# Designing a nanobody against a Cro/C1-type helix-turn-helix protein

The target was a Desulfovibrionaceae protein containing a Cro/C1-type helix-turn-helix DNA-binding domain. Its site combined charged and polar residues from helices and adjoining loops.

Target sequence, possibly one domain of the protein: MSAELFEQTVVEEICRIADEKEINHSQLAKAAFGDAEKSITRWRQIRLPRKTTGKPQALTVADTYRLCEGLGIELGTLMFRASERFKMKQTSPNIQSKNVLKTAPN

Starting nanobody (VHH) sequence: QVQLQESGGGLVQAGGSLRLSCAASGTDDDPNLMGWYRQAPGKERELVAGIKDYGSTNYADSVKSRFTISRDNAKNTVYLQMNSLKPEDTAVYYCAARFGVNGRYDYWGQGTQVTVSS

Predicted complex (target, then binder):
């Protein structure tokens, strides 16, 4: 599978761990990148396509490390979880459904 | 000021389909959870479906397999595809979004009426 799909899987796993820890996007961005409003934009640009390029900002190793610090996890833990989820995406027919992923309860 | 705008409601015969949409506006922040609740006359508001920004979904048992929730994170828009509609699906459907940290929805739409005739 493409490296871009793996990178997207890492970003998704960061979002999942944040949700498990009850850390929202604003809190994570500030914890990882500093207490400025531009930090929220920086995290958004990693998650979502930018208007100027139609692509997300690349997820650098340095930014991944900072996001892990913000989540309170080790980089190795994130990468292991992302690798396992990526393998399951490639082997499971349910990953291809229009209901992409499970949700937390309300 | 966050605003949620529902659309797509209406009158449909039993067995039919409707697609609801809801867009969040008024903020540069992103909701980590969006979803749909409904309220029938004389009943309490109940969860229909929810979806996380990483794609996980949750459904009420009464709508599982008939309803599908999806979202477009770039547009902060959530969709509810409702198939095989039954008269008991008749309700006001409310869009909701969570930007906070406590697992509860922070903002609610005005609601859109769905009426399923027998």

Numbering is sequential along each chain, not by antibody convention. Nothing was assayed; all structures and effects on binding were computed.

At the start, the binder's CDR1 faced target R44 and R47, CDR2 lay along the target helix carrying E12, C15, R16 and D19, and CDR3 reached the target loop around N24. Each trial made replacements in the current lead, initially this design.

## Trial 1

Flag on D30R, G100L and V101I: a large predicted affinity loss. Binder D30 had formed salt bridges with target R44 and R47, while binder V101 rested against target E22, N24 and Q27. The variant could not be placed reliably. An arginine facing two arginines plausibly caused repulsion, though the CDR3 replacements may have contributed.

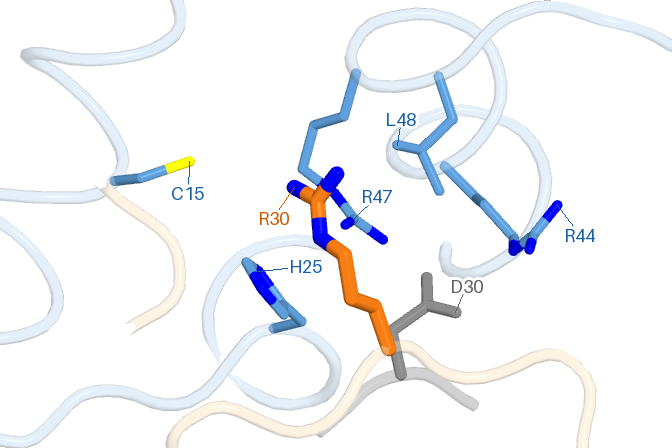
D30R overlaid on the earlier pose, with the old side chain gray, the new one orange and target residues, including R44 and R47, blue. Dashes in these pictures mark polar contacts in a single prediction; some don't hold up in repeat predictions, and the text doesn't count them.

## Trial 2

G100W and Y105F in the binder were expected to lower affinity for the target. These CDR3 positions had only grazed target N24 and N106, respectively, and no dependable complex emerged. Tryptophan may have crowded the loop, but such faint contacts explained little.

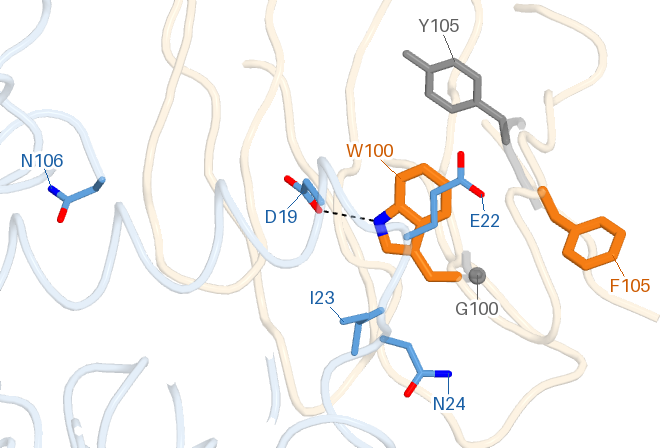
G100W and Y105F with target E22, I23, N24 and N106.

## Trial 3

One would have expected the N32K, Y54K variant to bind far more weakly than the current lead. Binder Y54 had lain across target E12, C15, R16 and D19, hydrogen-bonding to the last, while binder N32 skimmed target N24 and H25. The variant's placement was uncertain. Lysine probably could not match the ring's broad contact with the helix.

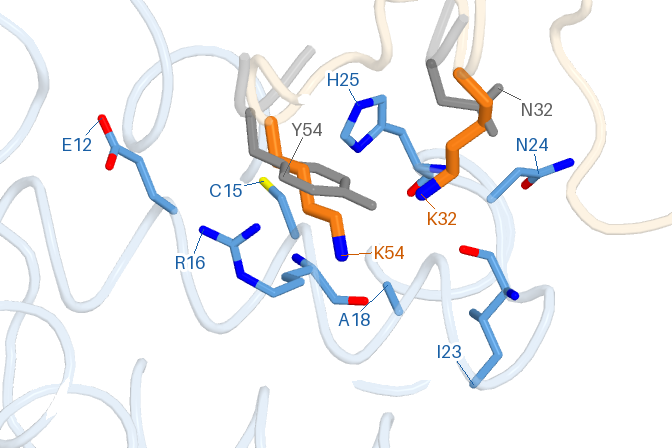
Y54K and N32K overlaid on the earlier pose, with target E12, C15, R16, N24 and H25.

## Trial 4

Introducing D53P and S56Y gave a steep decline in predicted binding. In CDR2, D53 had hydrogen-bonded to target H25, and S56 to target R16. No reliable arrangement remained. Proline lacks a polar side chain and tyrosine is much larger than serine, so either bond could have suffered.

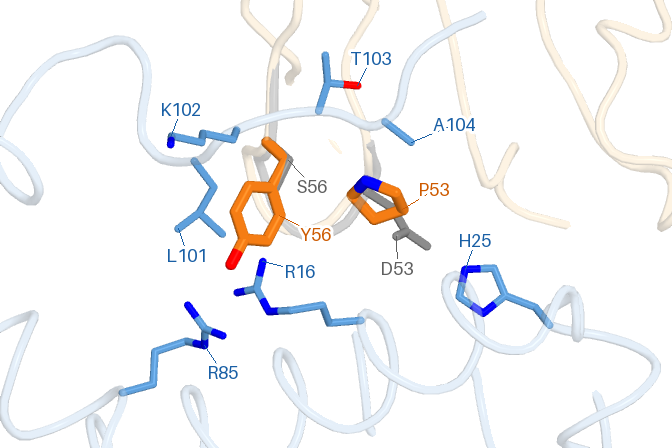
S56Y and D53P overlaid on the earlier pose, with target R16 and H25.

## Trial 5

Looked at K52T, D53L and Y105K. Predicted call: greatly reduced binding. Binder K52 had made a salt bridge with target D19, beside the bond from binder D53 to target H25. Removing both charges may have unseated CDR2, though the variant yielded no trustworthy complex to inspect.

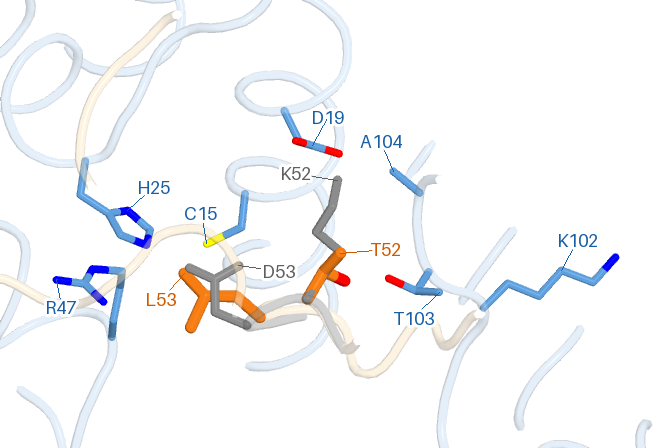
D53L and K52T overlaid on the earlier pose, with target D19 and H25.

## Trial 6

Flag on Y54L, G55S and Y105R: a large computed affinity loss. Binder G55 had no consistent target contact and Y105 hardly any, so losing the ring and hydroxyl of Y54 was a likely cause. With the variant's position unresolved, strain from replacing glycine also remained possible.

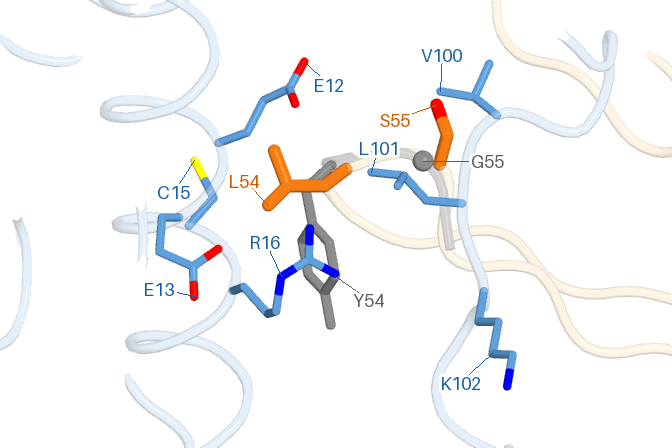
Y54L and G55S overlaid on the earlier pose, with target E12, C15 and R16.

## Trial 7

S56T and Y105R in the binder were expected to lower affinity. Threonine kept a hydroxyl like the one binder S56 had offered target R16, yet no convincing complex formed. Either its extra methyl or the new charge at binder position 105 may have interfered.

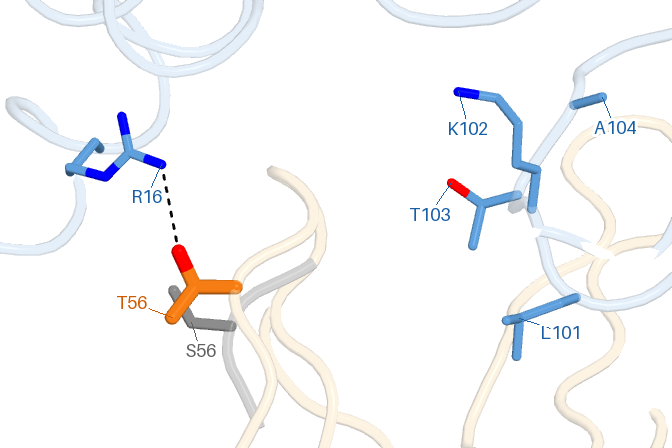
S56T with target R16 and L101 through A104.

## Trial 8

One would have expected the D28S, S56D variant to bind more tightly than the current lead. The binder shifted, and the hydrogen bond from its position 56 to target R16 became a salt bridge. Binder S28 brushed target E37 and I40, where D28 had made no lasting contact. The charge pair seemed the likelier cause, though neither replacement was isolated. Both were carried forward.

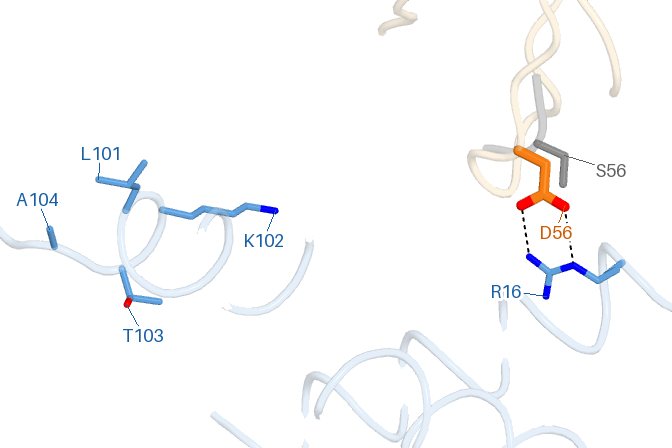
S56D with target R16 and L101 through A104.

## Trial 9

Introducing F99L and V101A gave essentially no shift in predicted binding, and the current lead stayed. Binder position 99 lost its backbone hydrogen bond to target N24, and alanine only skimmed the target E22–N24 loop that valine had covered. Binder K52 also stopped pressing against target D19. These contacts appeared dispensable.

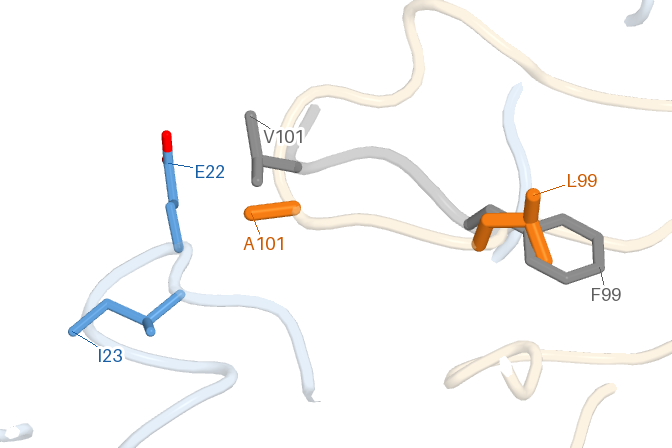
V101A and F99L with target E22 and I23, the old binder overlaid on the new pose.

## Trial 10

Looked at S28D and D53L. Predicted call: sharply reduced binding. The variant had no credible placement. Binder position 28 merely regained an aspartate that the starting design had accommodated, so suspicion fell on leucine, whose side chain could not hydrogen-bond to target H25.

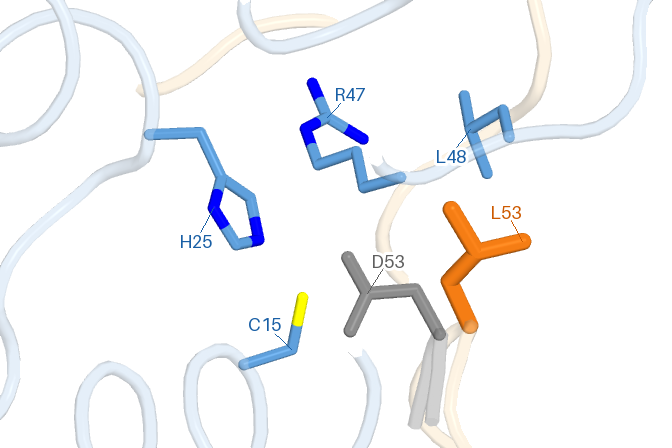
D53L with target C15, H25, R47 and L48.

## Trial 11

Flag on D29E and Y54H: a predicted affinity loss. Binder H54 covered the same helical patch as tyrosine but lost the hydrogen bond to target D19, presumably through its shorter reach. Binder position 29 kept a faint contact with target S26 and shed those with H25 and I40.

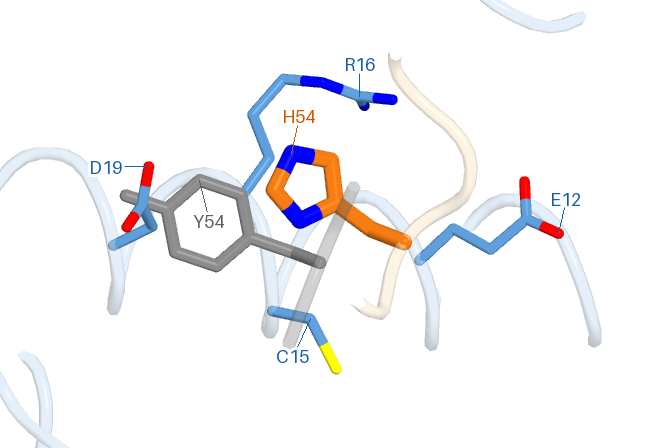
Y54H with target E12, C15, R16 and D19.

## Trial 12

D53R and V101I in the binder were expected to lower affinity severely. No dependable complex emerged. Isoleucine only modestly enlarged the side chain facing target E22, I23 and N24, so the bulky charge reversal opposite target H25 seemed the more probable cause.

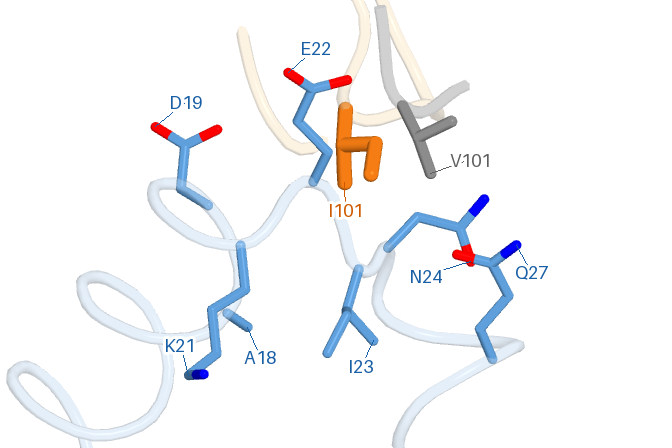
V101I overlaid on the earlier pose, with target E22, I23, N24 and Q27.

## Trial 13

One would have expected the S28L, D30Q, Y54F variant to bind far more weakly than the current lead. Binder Q30 traded salt bridges with target R44 and R47 for a hydrogen bond to R47 and contact with L48. Binder F54 stayed on the helix but lacked the hydroxyl for target D19. Binder L28 grazed target R44, and binder L47 newly met target L101. The added contacts apparently could not offset the lost polar ones.

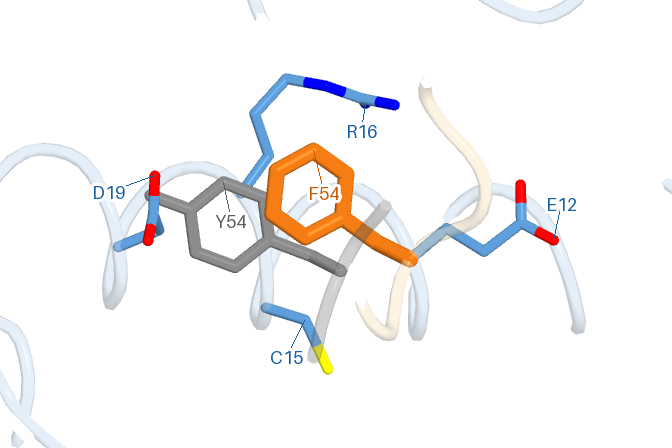
Y54F with target E12, C15, R16 and D19.

## Trial 14

Introducing L33A, F99L and V101A gave an improvement in predicted binding, and all three were carried forward. The binder repositioned, and its N32 gained a hydrogen bond to target D19 while its K52 eased away from that residue. Binder A101 rested on target N24, to which binder L99 made no backbone bond.

Only L33A distinguished this variant from that of trial 9. Neither residue at this CDR1 position consistently touched the target, so the benefit was presumably indirect, perhaps letting neighbouring N32 settle differently.

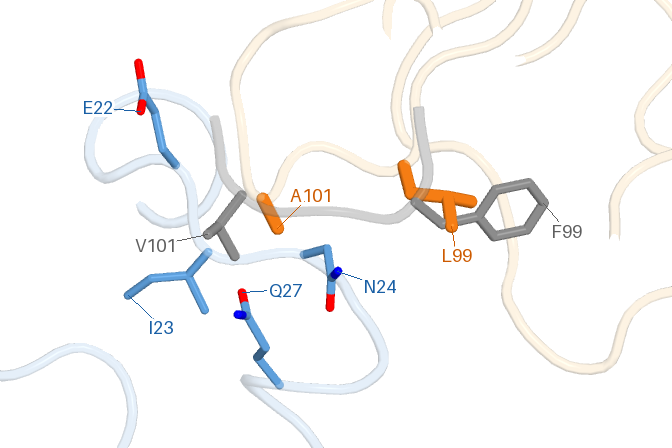
V101A and F99L with target E22, I23, N24 and Q27.

## Trial 15

Looked at S28T, D56S and A101T. Predicted call: reduced binding. Binder position 56 exchanged its salt bridge with target R16 for a hydrogen bond to target N99. The binder moved, and its D29 and N32 lost their bonds to target S26 and D19. Binder T28 stayed peripheral, T101 covered more of the target loop and L99 gained a backbone bond to target N24, apparently without making up the difference.

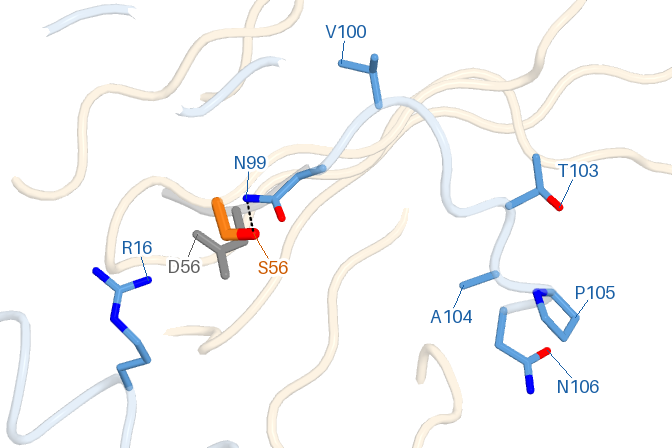
D56S with target R16 and N99.

## Trial 16

Flag on D30R and T57I: a large modelled affinity loss. Binder R30 lay against target L48, with the bridges to target R44 and R47 gone, while binder I57 scarcely reached target L101. In the shifted complex, binder D29 left target S26 to pair with R47, and binder N32 lost target D19. That substitute pairing seemed unable to compensate for the charge reversal.

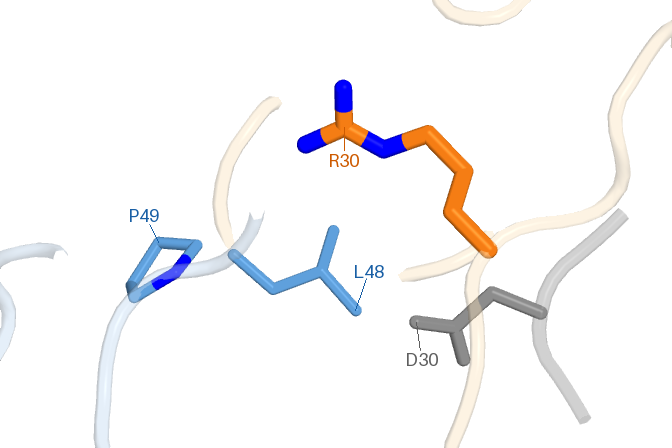
D30R with target L48 and P49, the old binder overlaid on the new pose.

## Trial 17

D29E and G50D in the binder were expected to raise affinity, and both were carried forward. Binder E29 leaned against target S26, where aspartate had hydrogen-bonded. Position 50 in CDR2 had no regular target contact before or after, and binder K52 lost its salt bridge with target D19. The contacts did not explain the gain.

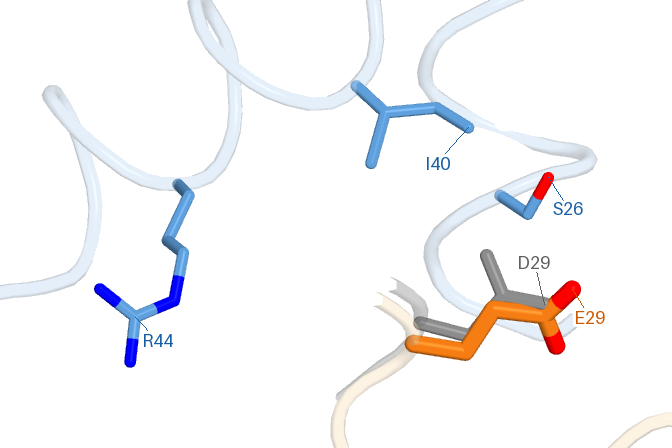
D29E with target S26, I40 and R44.

## Trial 18

One would have expected the D56Y, T57I variant to bind more weakly than the current lead. The binder shifted, and its Y56 only brushed target R16, while position 57 still made no sustained contact. Losing the aspartate's salt bridge was the simplest explanation.

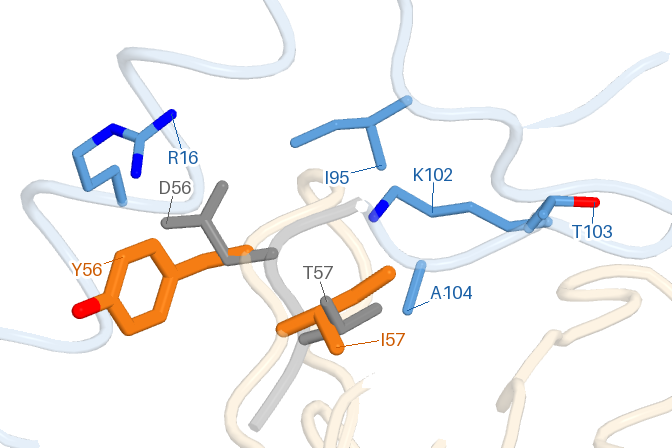
D56Y and T57I with target R16, I95 and K102 through A104.

## Overall best design

The best design came from trial 17 and was predicted to bind far better than the start. It carried D28S, D29E, L33A, G50D, S56D, F99L and V101A, and its interface was modelled with confidence.

Final sequence: QVQLQESGGGLVQAGGSLRLSCAASGTSEDPNAMGWYRQAPGKERELVADIKDYGDTNYADSVKSRFTISRDNAKNTVYLQMNSLKPEDTAVYYCAARLGANGRYDYWGQGTQVTVSS

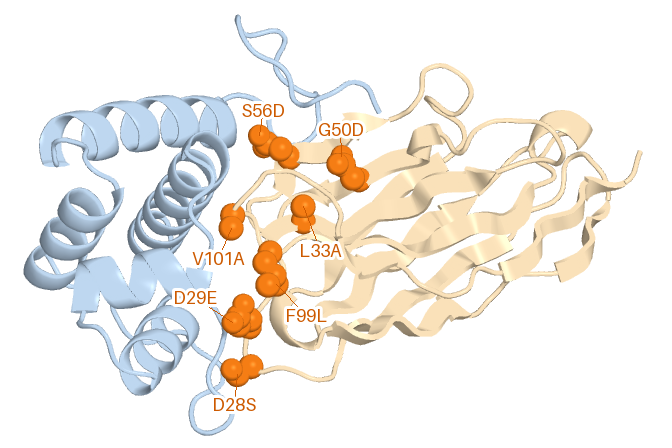
The whole final complex, with the target pale blue, the binder pale orange and side chains differing from the start as orange spheres.

## What this target wants from a binder

The predictions favored acidic side chains opposite the target's arginines: binder D30 for R44 and R47, and binder D56 for R16. They also favored binder D53 for target H25, and tyrosine at binder position 54, whose ring covered the helix while its hydroxyl reached target D19. Binder N32 and R98 added a hydrogen bond and a salt bridge to that same aspartate.

Every variant replacing binder D30, D53, Y54 or an established D56 fared worse, though always alongside other replacements. The predictions therefore argued against neutralizing or reversing those charges, or removing the tyrosine hydroxyl.

There was more freedom opposite target N24, where the smaller binder residues L99 and A101 sufficed, and the salt bridge from binder K52 appeared expendable. With that trimmed CDR3, the predictions also favored a small alanine at binder position 33, even without a direct hold on the target.